The starting design is a nanobody that sits against a mostly loop-built surface of bacterial phosphoheptose isomerase, touching it with all three CDR loops and one face of its framework. All structures and binding effects described here are model predictions, not experimental findings.

Target sequence: MTDFNSLIIGELLEAQQTLEKFLSDESTIKSIEAAADLLVDSFKNEGKVMSCGNGGSHCDAMHFAEELTGRYRNDRPSIGAIAISDPSHISCVSNDYGFEYIFSRYLQGVGRKGDVLFALSTSGNSQNIINAIEVAKDKGIKVIALTGKDGGKMAGLADIEIRVPHFGYADRIQEIHIKVIHIIIQLIELKLGY

Starting nanobody: QVQLQESGGGLVQAGGSLRLSCAASGTTVRDNDTGWYRQAPGKEREFVATISTKGNTYYADSVKGRFTISRDNAKNTVYLQMNSLKPEDTAVYYCAVDDDTFGEREYWGQGTQVTVSS

The two are predicted to dock like this:
């Protein structure tokens, strides 16, 4: 019989421990500020950010973009961001080329040198994310990657990687990713003088 | 279609050893993160061990030093060597594969029972 009280506490304690482990890595903390700096540099030079992810990481990619174009905490001008999420595009590309190309093909058409790709993969092994990173590199688009575990196949590919060192269920990784997203947005606002 | 079949479970005395196997089809253990989870009666399924696409291994604190995950790419099989077993290790053990070819997909085996008697 499942003791639901103990289950709930256990899940929350695991989440707490994941955050504690993430906080303990000074280089990861420095990478969060570096990500904000890279984005600020792009925005100051008329660039935009494009975000991509799968499943819950797709929700995070959309959340990231809407808090830049829309609002985070305080009023300020809209900041250029696009989540790669157009369902007509995704359907067409999946049908005609394959699901692994949905992000890279969008980036090929819409991305410009000086833009930034904000890519999320909890495993670091998502093929459609890896394909987007390769297109970004070819076009001179800087890459920020939010990953987990040991970074997977994506390790070493991004200009900046923020890695959550959790090796169980991916949801614990995604919980940290949304925290990092909010912090990056806050840093962008401060560094742009808002 | 991805299928995972665990084997090697059974009854063992405390201090003993077992080796679990997970034969995969429809996916490859070389190219995907694979791992073991366990679920004791009345408890949540918990992480035990994983082997990454790079071959790096990671373990839950409760099993470090006692359990070893490995794979045989030619047989498309992942193993869990369990030594110094304790009654607390009693659980159904599940094999899992994260196949990311078409996004992020988790596949699970049916589980194999491990019972450690005192």
């Amino acid at each position: 019989m499942t003791d639901f009280n103990s289950l709930i506490i256990g899940e929350l304690l695991e989440a707490q421990q994941t955050l504690e482990k993430f906080l303990s890595d000074e280089s990861t903390i420095k990478s969060i500020e570096a990500a904000a700096d890279l984005l600020v540099d792009s925005f100051k030079n008329e660039g935009k950010v494009m975000s991509c992810g799968n499943g819950g990481s797709h929700c995070d990619a959309m959340h990231f973009a809407e808090e830049l174009t829309g609002r985070y905490r305080n009023d300020r001008p809209s900041i250029g961001a696009i989540a790669i999420s157009d369902p007509s595009h995704i359907s067409c590309v999946s049908n005609d080329y394959g699901f692994e190309y949905i992000f890279s093909r969008y980036l090929q058409g819409v991305g410009r040198k000086g833009d930034v790709l904000f890519a999320l993969s909890t495993s670091g092994n998502s093929q459609n994310i890896i394909n987007a990173i390769e297109v970004a590199k070819d076009k001179g688009i800087k890459v920020i990657a939010l990953t987990g575990k040991d970074g997977g196949k994506m390790a070493g590919l991004a200009d900046i990687e923020i890695r959550v060192p959790h090796f169980g269920y991916a949801d614990r990784i995604q919980e940290i990713h949304i925290k990092v997203i909010h912090i990056i947005i806050q840093l962008i606002e401060l560094k742009l003088g808002y | 279609q991805v299928q995972l079949q665990e084997s090697g479970g059974g009854l063992v005395q405390a201090g003993g050893s077992l080796r679990l196997s997970c034969a995969a089809s429809g996916t490859t253990v070389r190219d995907n993160d694979t791992g073991w989870y366990r679920q004791a009666p009345g408890k949540e399924r918990e992480f035990v061990a994983t082997i990454s696409t790079k071959g790096n291994t990671y373990y839950a604190d409760s099993v470090k030093g006692r359990f070893t995950i490995s794979r045989d790419n030619a047989k498309n099989t992942v193993y869990l060597q369990m030594n110094s077993l304790k009654p607390e290790d009693t659980a159904v053990y599940y094999c899992a594969v994260d196949d990311d070819t078409f996004g992020e997909r988790e596949y699970w085996g049916q589980g194999t029972q491990v019972t450690v008697s005192s």

Residues are numbered sequentially along each chain, not by an antibody scheme. In the binder's CDR1, D33 forms a salt bridge with target K149. In CDR2, S52, K54 and N56 all hydrogen-bond to target D150, while CDR3 runs along the target's stretch from T122 to Q127. Framework residues Y37, F47 and W108 cover target F167, G168 and Y169. Each step edits the best binder so far, called the parent.

The first step changes K to Y at position 54, Y to L at position 58 and E to D at position 104. Binder K54 hydrogen-bonds to the backbone of target D150, Y58 rests on target D150 and F167, and E104 hydrogen-bonds to target T122 and S126. In our computational screen, these edits are predicted to weaken binding greatly, and the parent stays. The variant has no reliable placement on the target. Disturbing two neighbors of D150 at once is a plausible cause.

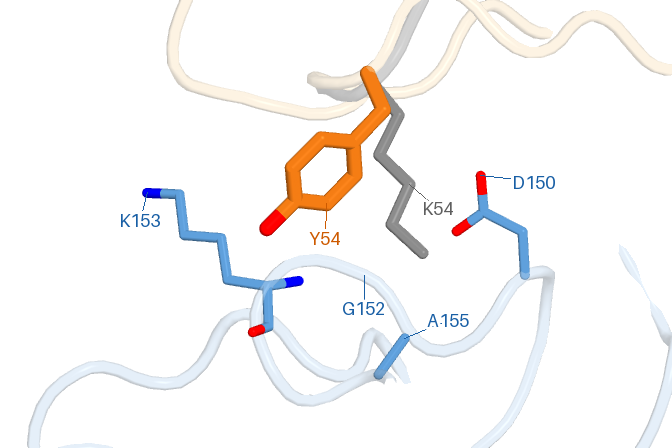
K to Y at position 54, overlaid on the parent's pose near target D150, G152 and K153, with the old side chain gray, the new one orange and target residues blue. Dashes in these pictures mark polar contacts in a single prediction; the description keeps to bonds found in a majority of the models.

Next come D to V at position 33, S to K at position 52 and D to R at position 100. Binder D33 engages target K149 and N125, S52 bonds to target D150, and D100 bonds to target S123. Per the model, these edits probably lower affinity sharply. No dependable pose emerges. Removing two acids and adding two bases may be a poor match for a site containing target K149 and K153.

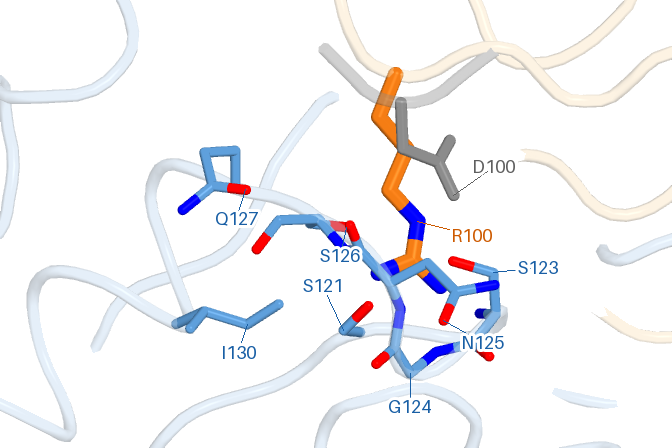
D to R at position 100, overlaid on the parent's pose beside target S123, N125, S126 and Q127.

Step three makes K to L at position 54 and D to Q at position 100, replacing residues that bond to target D150 and S123 respectively. The binder with these edits is predicted to underperform the parent by a wide margin. Its position on the target is uncertain. Leucine has no side-chain hydrogen-bond donor, and glutamine is longer than aspartate and uncharged, so either could be responsible.

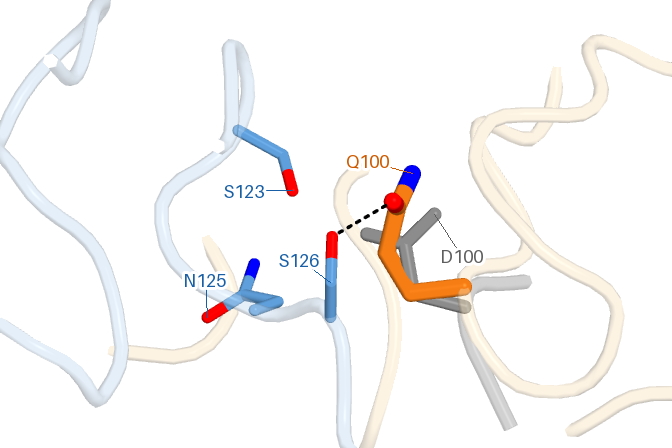
D to Q at position 100, with target S123, N125 and S126.

Step four tries F to N at position 102 and E to S at position 104, both in CDR3. The phenylalanine lies against target F99, and the glutamate bonds to target T122 and S126. With these edits, the binder likely ranks alongside the parent, which is retained. Binder N102 makes no lasting contact, and S104 only grazes target S126. The original contacts look useful but appear dispensable.

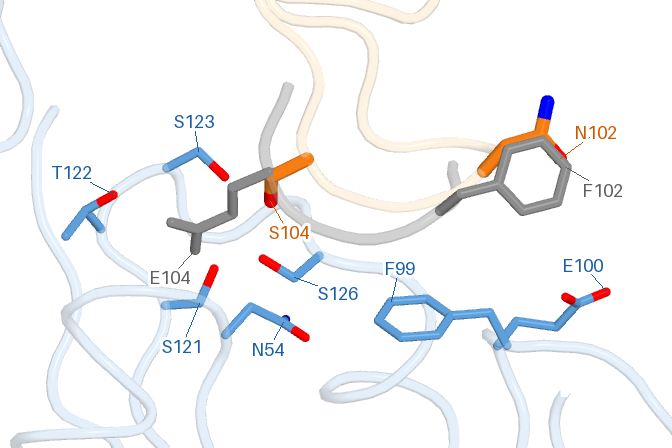
E to S at position 104 and F to N at position 102, with target F99, T122 and S126.

In CDR2, step five changes S to D at position 52 and T to Q at position 53. The serine bonds to target D150, while the threonine brushes target N125, G152 and K153. What these edits produce is much weaker predicted binding. The model cannot place the variant with confidence. An aspartate at 52 would face another acid in D150, which probably contributes.

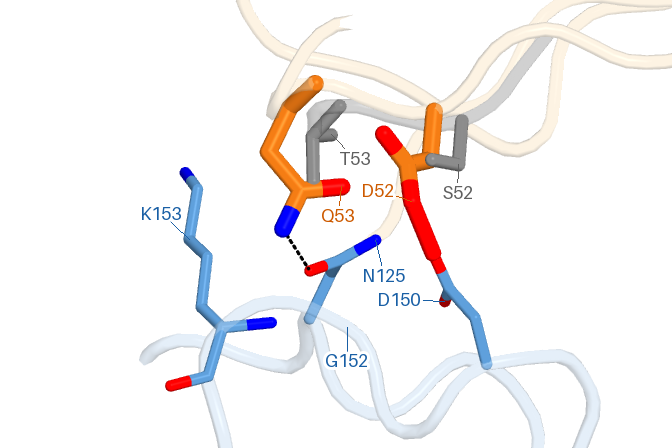
T to Q at position 53 and S to D at position 52, with target N125, D150, G152 and K153.

Step six combines D to Q at position 33, G to T at position 103 and E to Y at position 106. Binder D33 holds a salt bridge to target K149, G103 skims target N54 and F99, and E106 skims target Y169. Our screen predicts that these edits weaken binding. Binder Q33 lies against K149 and bonds to the backbone of target F167, T103 grazes N54, and Y106 meets Y169 and bonds to the backbone of target G168. These gains apparently fail to repay the lost salt bridge and other losses, including binder D31's bond to target K153.

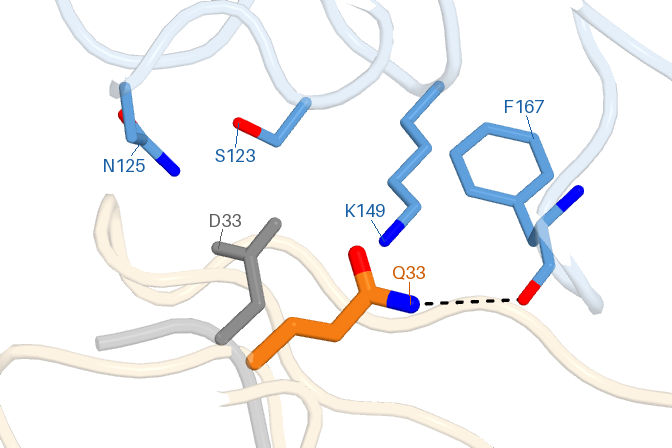
D to Q at position 33, with target N125, K149 and F167.

Step seven brings S to R at position 52, T to S at position 53 and F to N at position 102. The old residues bond to target D150, lightly touch the loop at target K153, and rest on target F99, respectively. Per the model, these edits probably reduce affinity severely. No trustworthy pose is found. Since N102 was tolerated in step four, suspicion falls on CDR2. Arginine could pair with D150 in principle, but may not fit where serine does.

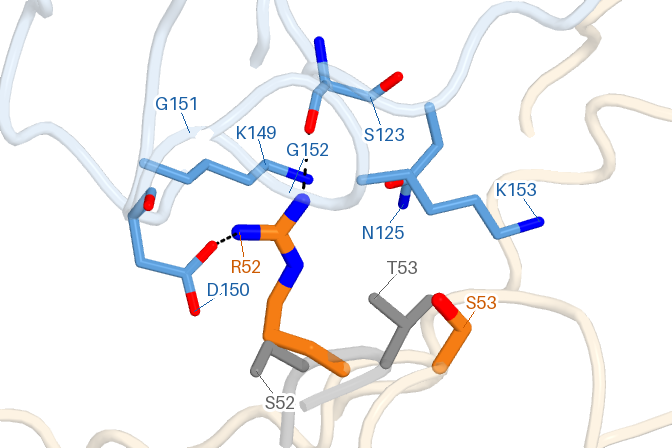
S to R at position 52 and T to S at position 53, with target K149, D150 and K153.

The eighth step makes D to Q at position 98 and G to R at position 103. The aspartate forms a second salt bridge to target K149, and the glycine has only faint contact with target N54 and F99. The binder with these edits is expected to underperform the parent. Binder Q98 still hydrogen-bonds to K149, and R103 settles against N54. A neutral amide may be a weaker partner for the lysine than a carboxylate, though the arginine could also be costly.

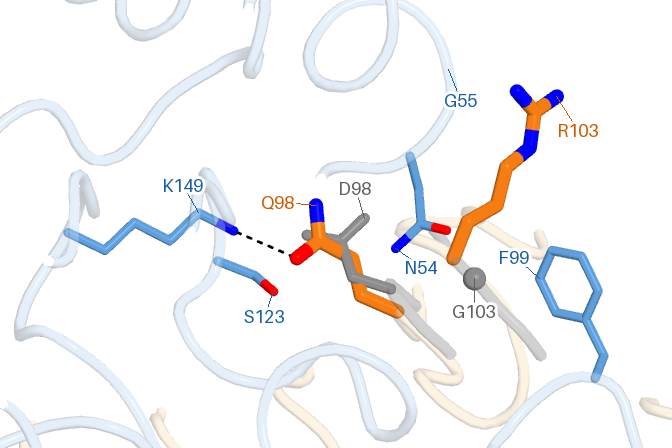
D to Q at position 98 and G to R at position 103, with target N54, F99 and K149.

Step nine changes T to H at position 53, T to K at position 101 and E to T at position 104. Binder T53 grazes the loop at target K153, T101 grazes target E100 and Q127, and E104 bonds to target T122 and S126. With these edits, the binder likely ranks far below the parent. It has no reliable pose to inspect. Position 104 has already accepted serine, so the bulkier residues at 53 and 101 are the likelier causes.

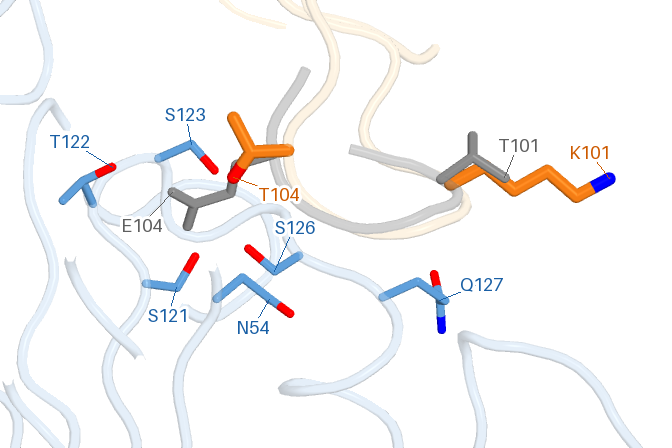
E to T at position 104 and T to K at position 101, with target T122, S126 and Q127.

Step ten pairs T to V at position 53 with E to D at position 104. Again, the threonine is only just in reach of target N125, G152 and K153, and the glutamate bonds to target T122 and S126. What these edits produce is tighter predicted binding, and the variant becomes the parent. Binder V53 now packs against K153, while D104 bonds to S126 and contacts target N54. Valine keeps threonine's branched shape but replaces its hydroxyl with a methyl, which may suit the lysine's hydrocarbon stem. Neither edit can be credited alone, but D104 now looks an unlikely cause of the first step's result.

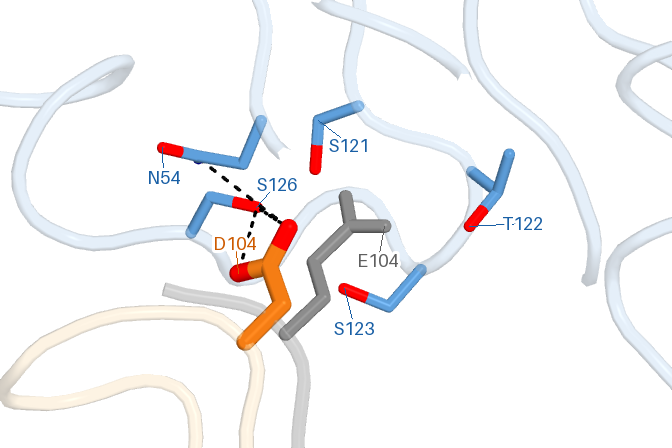
E to D at position 104, with target N54, T122 and S126.

On this parent, step eleven makes K to S at position 54, F to H at position 102 and G to W at position 103. Binder K54 bonds to the backbone of target D150 and lies along D150 and G152, while the other two skim target F99. In our screen, these edits are predicted to weaken binding greatly. Binder S54 hardly reaches D150, H102 has no stable contact, and W103 merely grazes F99. Binder D100 also loses contacts with target S126 and Q127. The lysine's reach seems valuable despite the like charge of nearby target R163, although tryptophan may also distort CDR3.

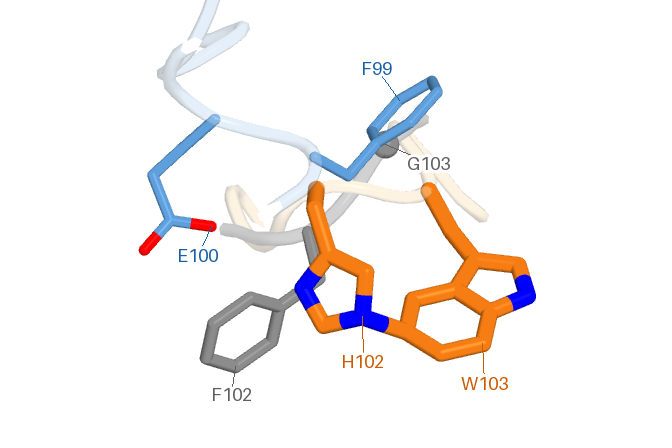
G to W at position 103 and F to H at position 102, with target F99 and E100.

Step twelve introduces R to S at position 30, D to E at position 98 and E to M at position 106. Of the old residues, only D98 has a steady contact in this parent, its salt bridge to target K149. Per the model, these edits probably boost affinity, and all three are carried forward. Binder E98 keeps the salt bridge, while S30 and M106 make no steady contact. The longer acid might meet the lysine more comfortably, but the contacts do not explain the gain.

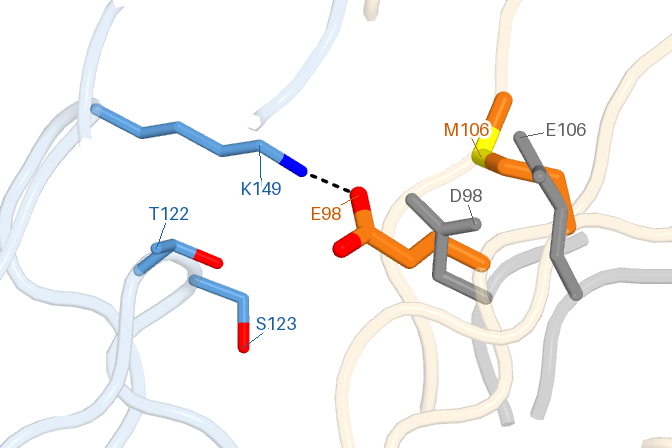
D to E at position 98 and E to M at position 106, with target T122, S123 and K149.

Step thirteen changes D to E at position 33, S to D at position 52 and K to S at position 54. Binder D33 engages target K149 and N125, and the other two bond to target D150. The binder with these edits is predicted to fall far short of the parent. No convincing pose remains. Placing an acid beside D150 while removing the neighboring lysine could account for this, so we learn little about E33.

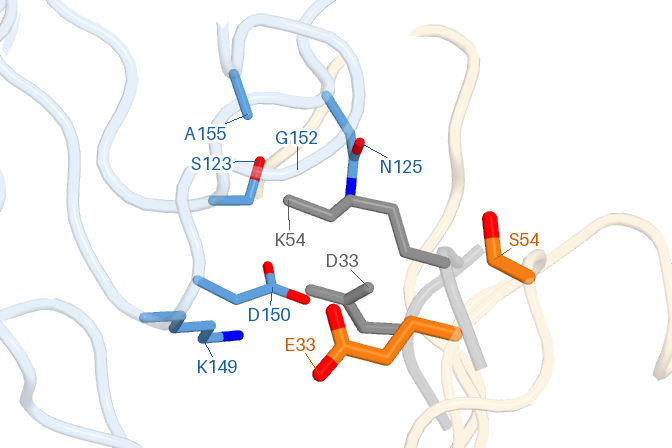
D to E at position 33 and K to S at position 54, with target N125, K149 and D150.

Step fourteen replaces three acids: D to N at position 31, D to V at position 33 and D to Q at position 104. Binder D31 bonds through its backbone to target K153, D33 pairs with target K149, and D104 now only brushes target T122. With these edits, the binder likely ranks below the parent. Binder N31 just grazes K153, V33 lies against K149 without a charge to offer, and Q104 has no lasting contact. Weaker pairing with the two target lysines is the likely cost.

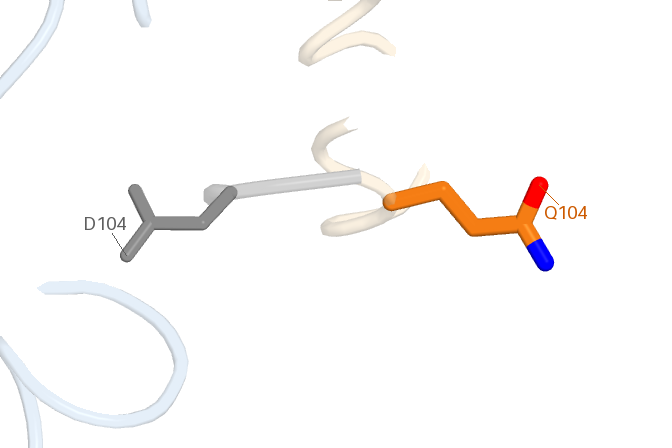
D to Q at position 104, with the parent overlaid on the new pose and no target residue near enough to draw.

Step fifteen makes F to L at position 102 and G to D at position 103, where the old residues lightly touch target F99 and N54 respectively. What these edits produce is essentially unaltered predicted binding, so the parent stays. Binder L102 packs against F99, and D103 hydrogen-bonds to target S57, S126 and the backbone of T122. Burying an acid means stripping away its water, a cost that may cancel the new bonds.

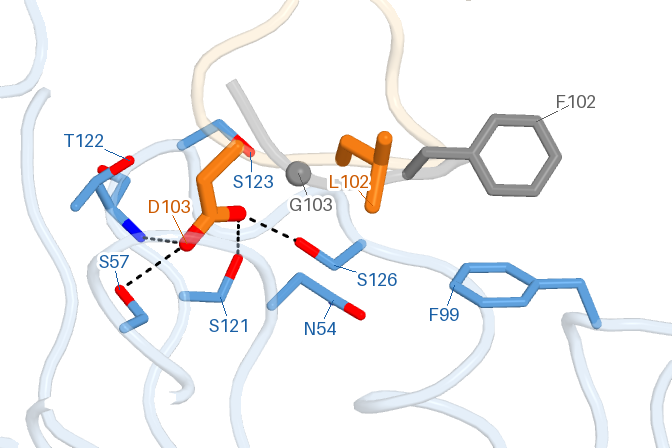
G to D at position 103 and F to L at position 102, with target S57, F99, T122 and S126.

Step sixteen combines D to N at position 31, S to F at position 52 and D to I at position 100. The old residues hydrogen-bond to target K153, D150 and S123, in that order. Our screen predicts that these edits weaken binding drastically. The variant cannot be placed reliably. Two small polar residues have become bulkier hydrophobic ones, which probably suit these polar loops poorly.

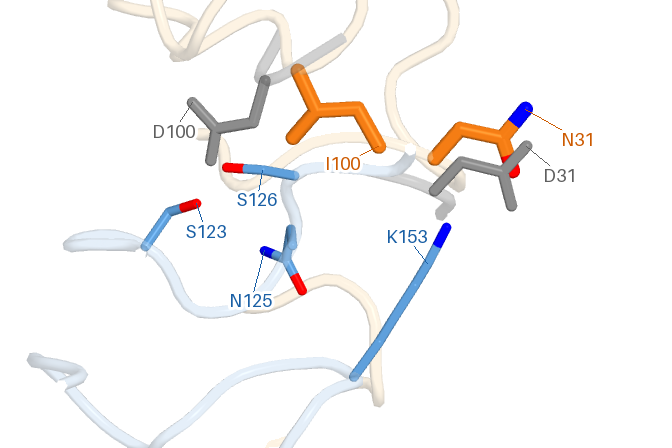
D to I at position 100 and D to N at position 31, with target S123, N125, S126 and K153.

Step seventeen makes D to Y at position 31, Y to I at position 58 and D to T at position 100. Binder D31 has its backbone bond to target K153, Y58 covers target D150 and F167, and D100 bonds to target S123. Per the model, these edits probably lower affinity. Binder Y31 keeps the backbone bond, I58 reaches only F167, and T100 bonds to the backbone of target N125 while D104 picks up S123. Binder F47 also loses its packing on F167, and K54 its packing on D150. Looser coverage of these two residues may explain the decline.

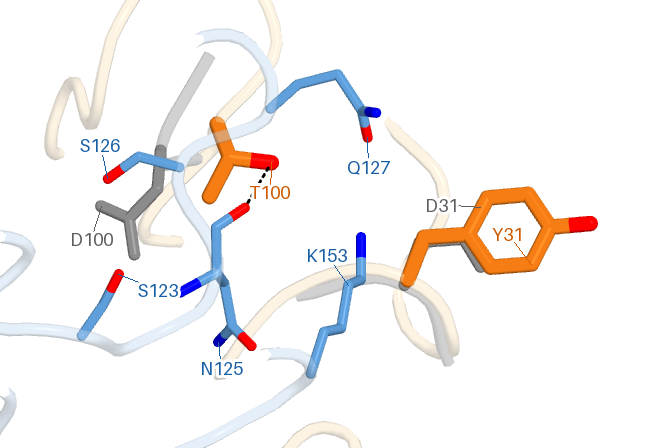
D to T at position 100 and D to Y at position 31, with target S123, N125, S126 and K153.

The best design overall comes from step twelve. It carries R to S at position 30, T to V at position 53, D to E at position 98, E to M at position 106 and E to D at position 104. It is predicted to bind far better than the starting design, with moderate confidence in the modelled interface.

Final nanobody: QVQLQESGGGLVQAGGSLRLSCAASGTTVSDNDTGWYRQAPGKEREFVATISVKGNTYYADSVKGRFTISRDNAKNTVYLQMNSLKPEDTAVYYCAVEDDTFGDRMYWGQGTQVTVSS

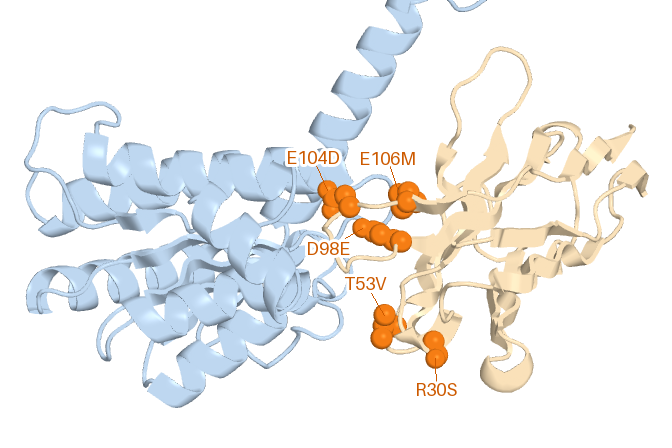
The final complex, with the target pale blue, the binder pale orange and the side chains that differ from the start as orange spheres.

Because edits always came in groups, the lessons for single positions remain inferences. The predictions favor acids at binder positions 33 and 98 to flank target K149, and aspartate at 100 against the loop at target S123. Around target D150, they favor a small hydroxyl at 52 and lysine at 54, supported by N56 and Y58, with a compact valine at 53 against target K153. The binder's aromatic Y37, F47 and W108 cover target F167 to Y169 in the best design, though they were never edited. Positions 102 and 104 appear more forgiving, and extra contacts from 103 bring no predicted gain. The changes to avoid are bulk or charge at 52, loss of the lysine at 54, replacement of the aspartate at 100, and neutral residues in place of the acids facing K149.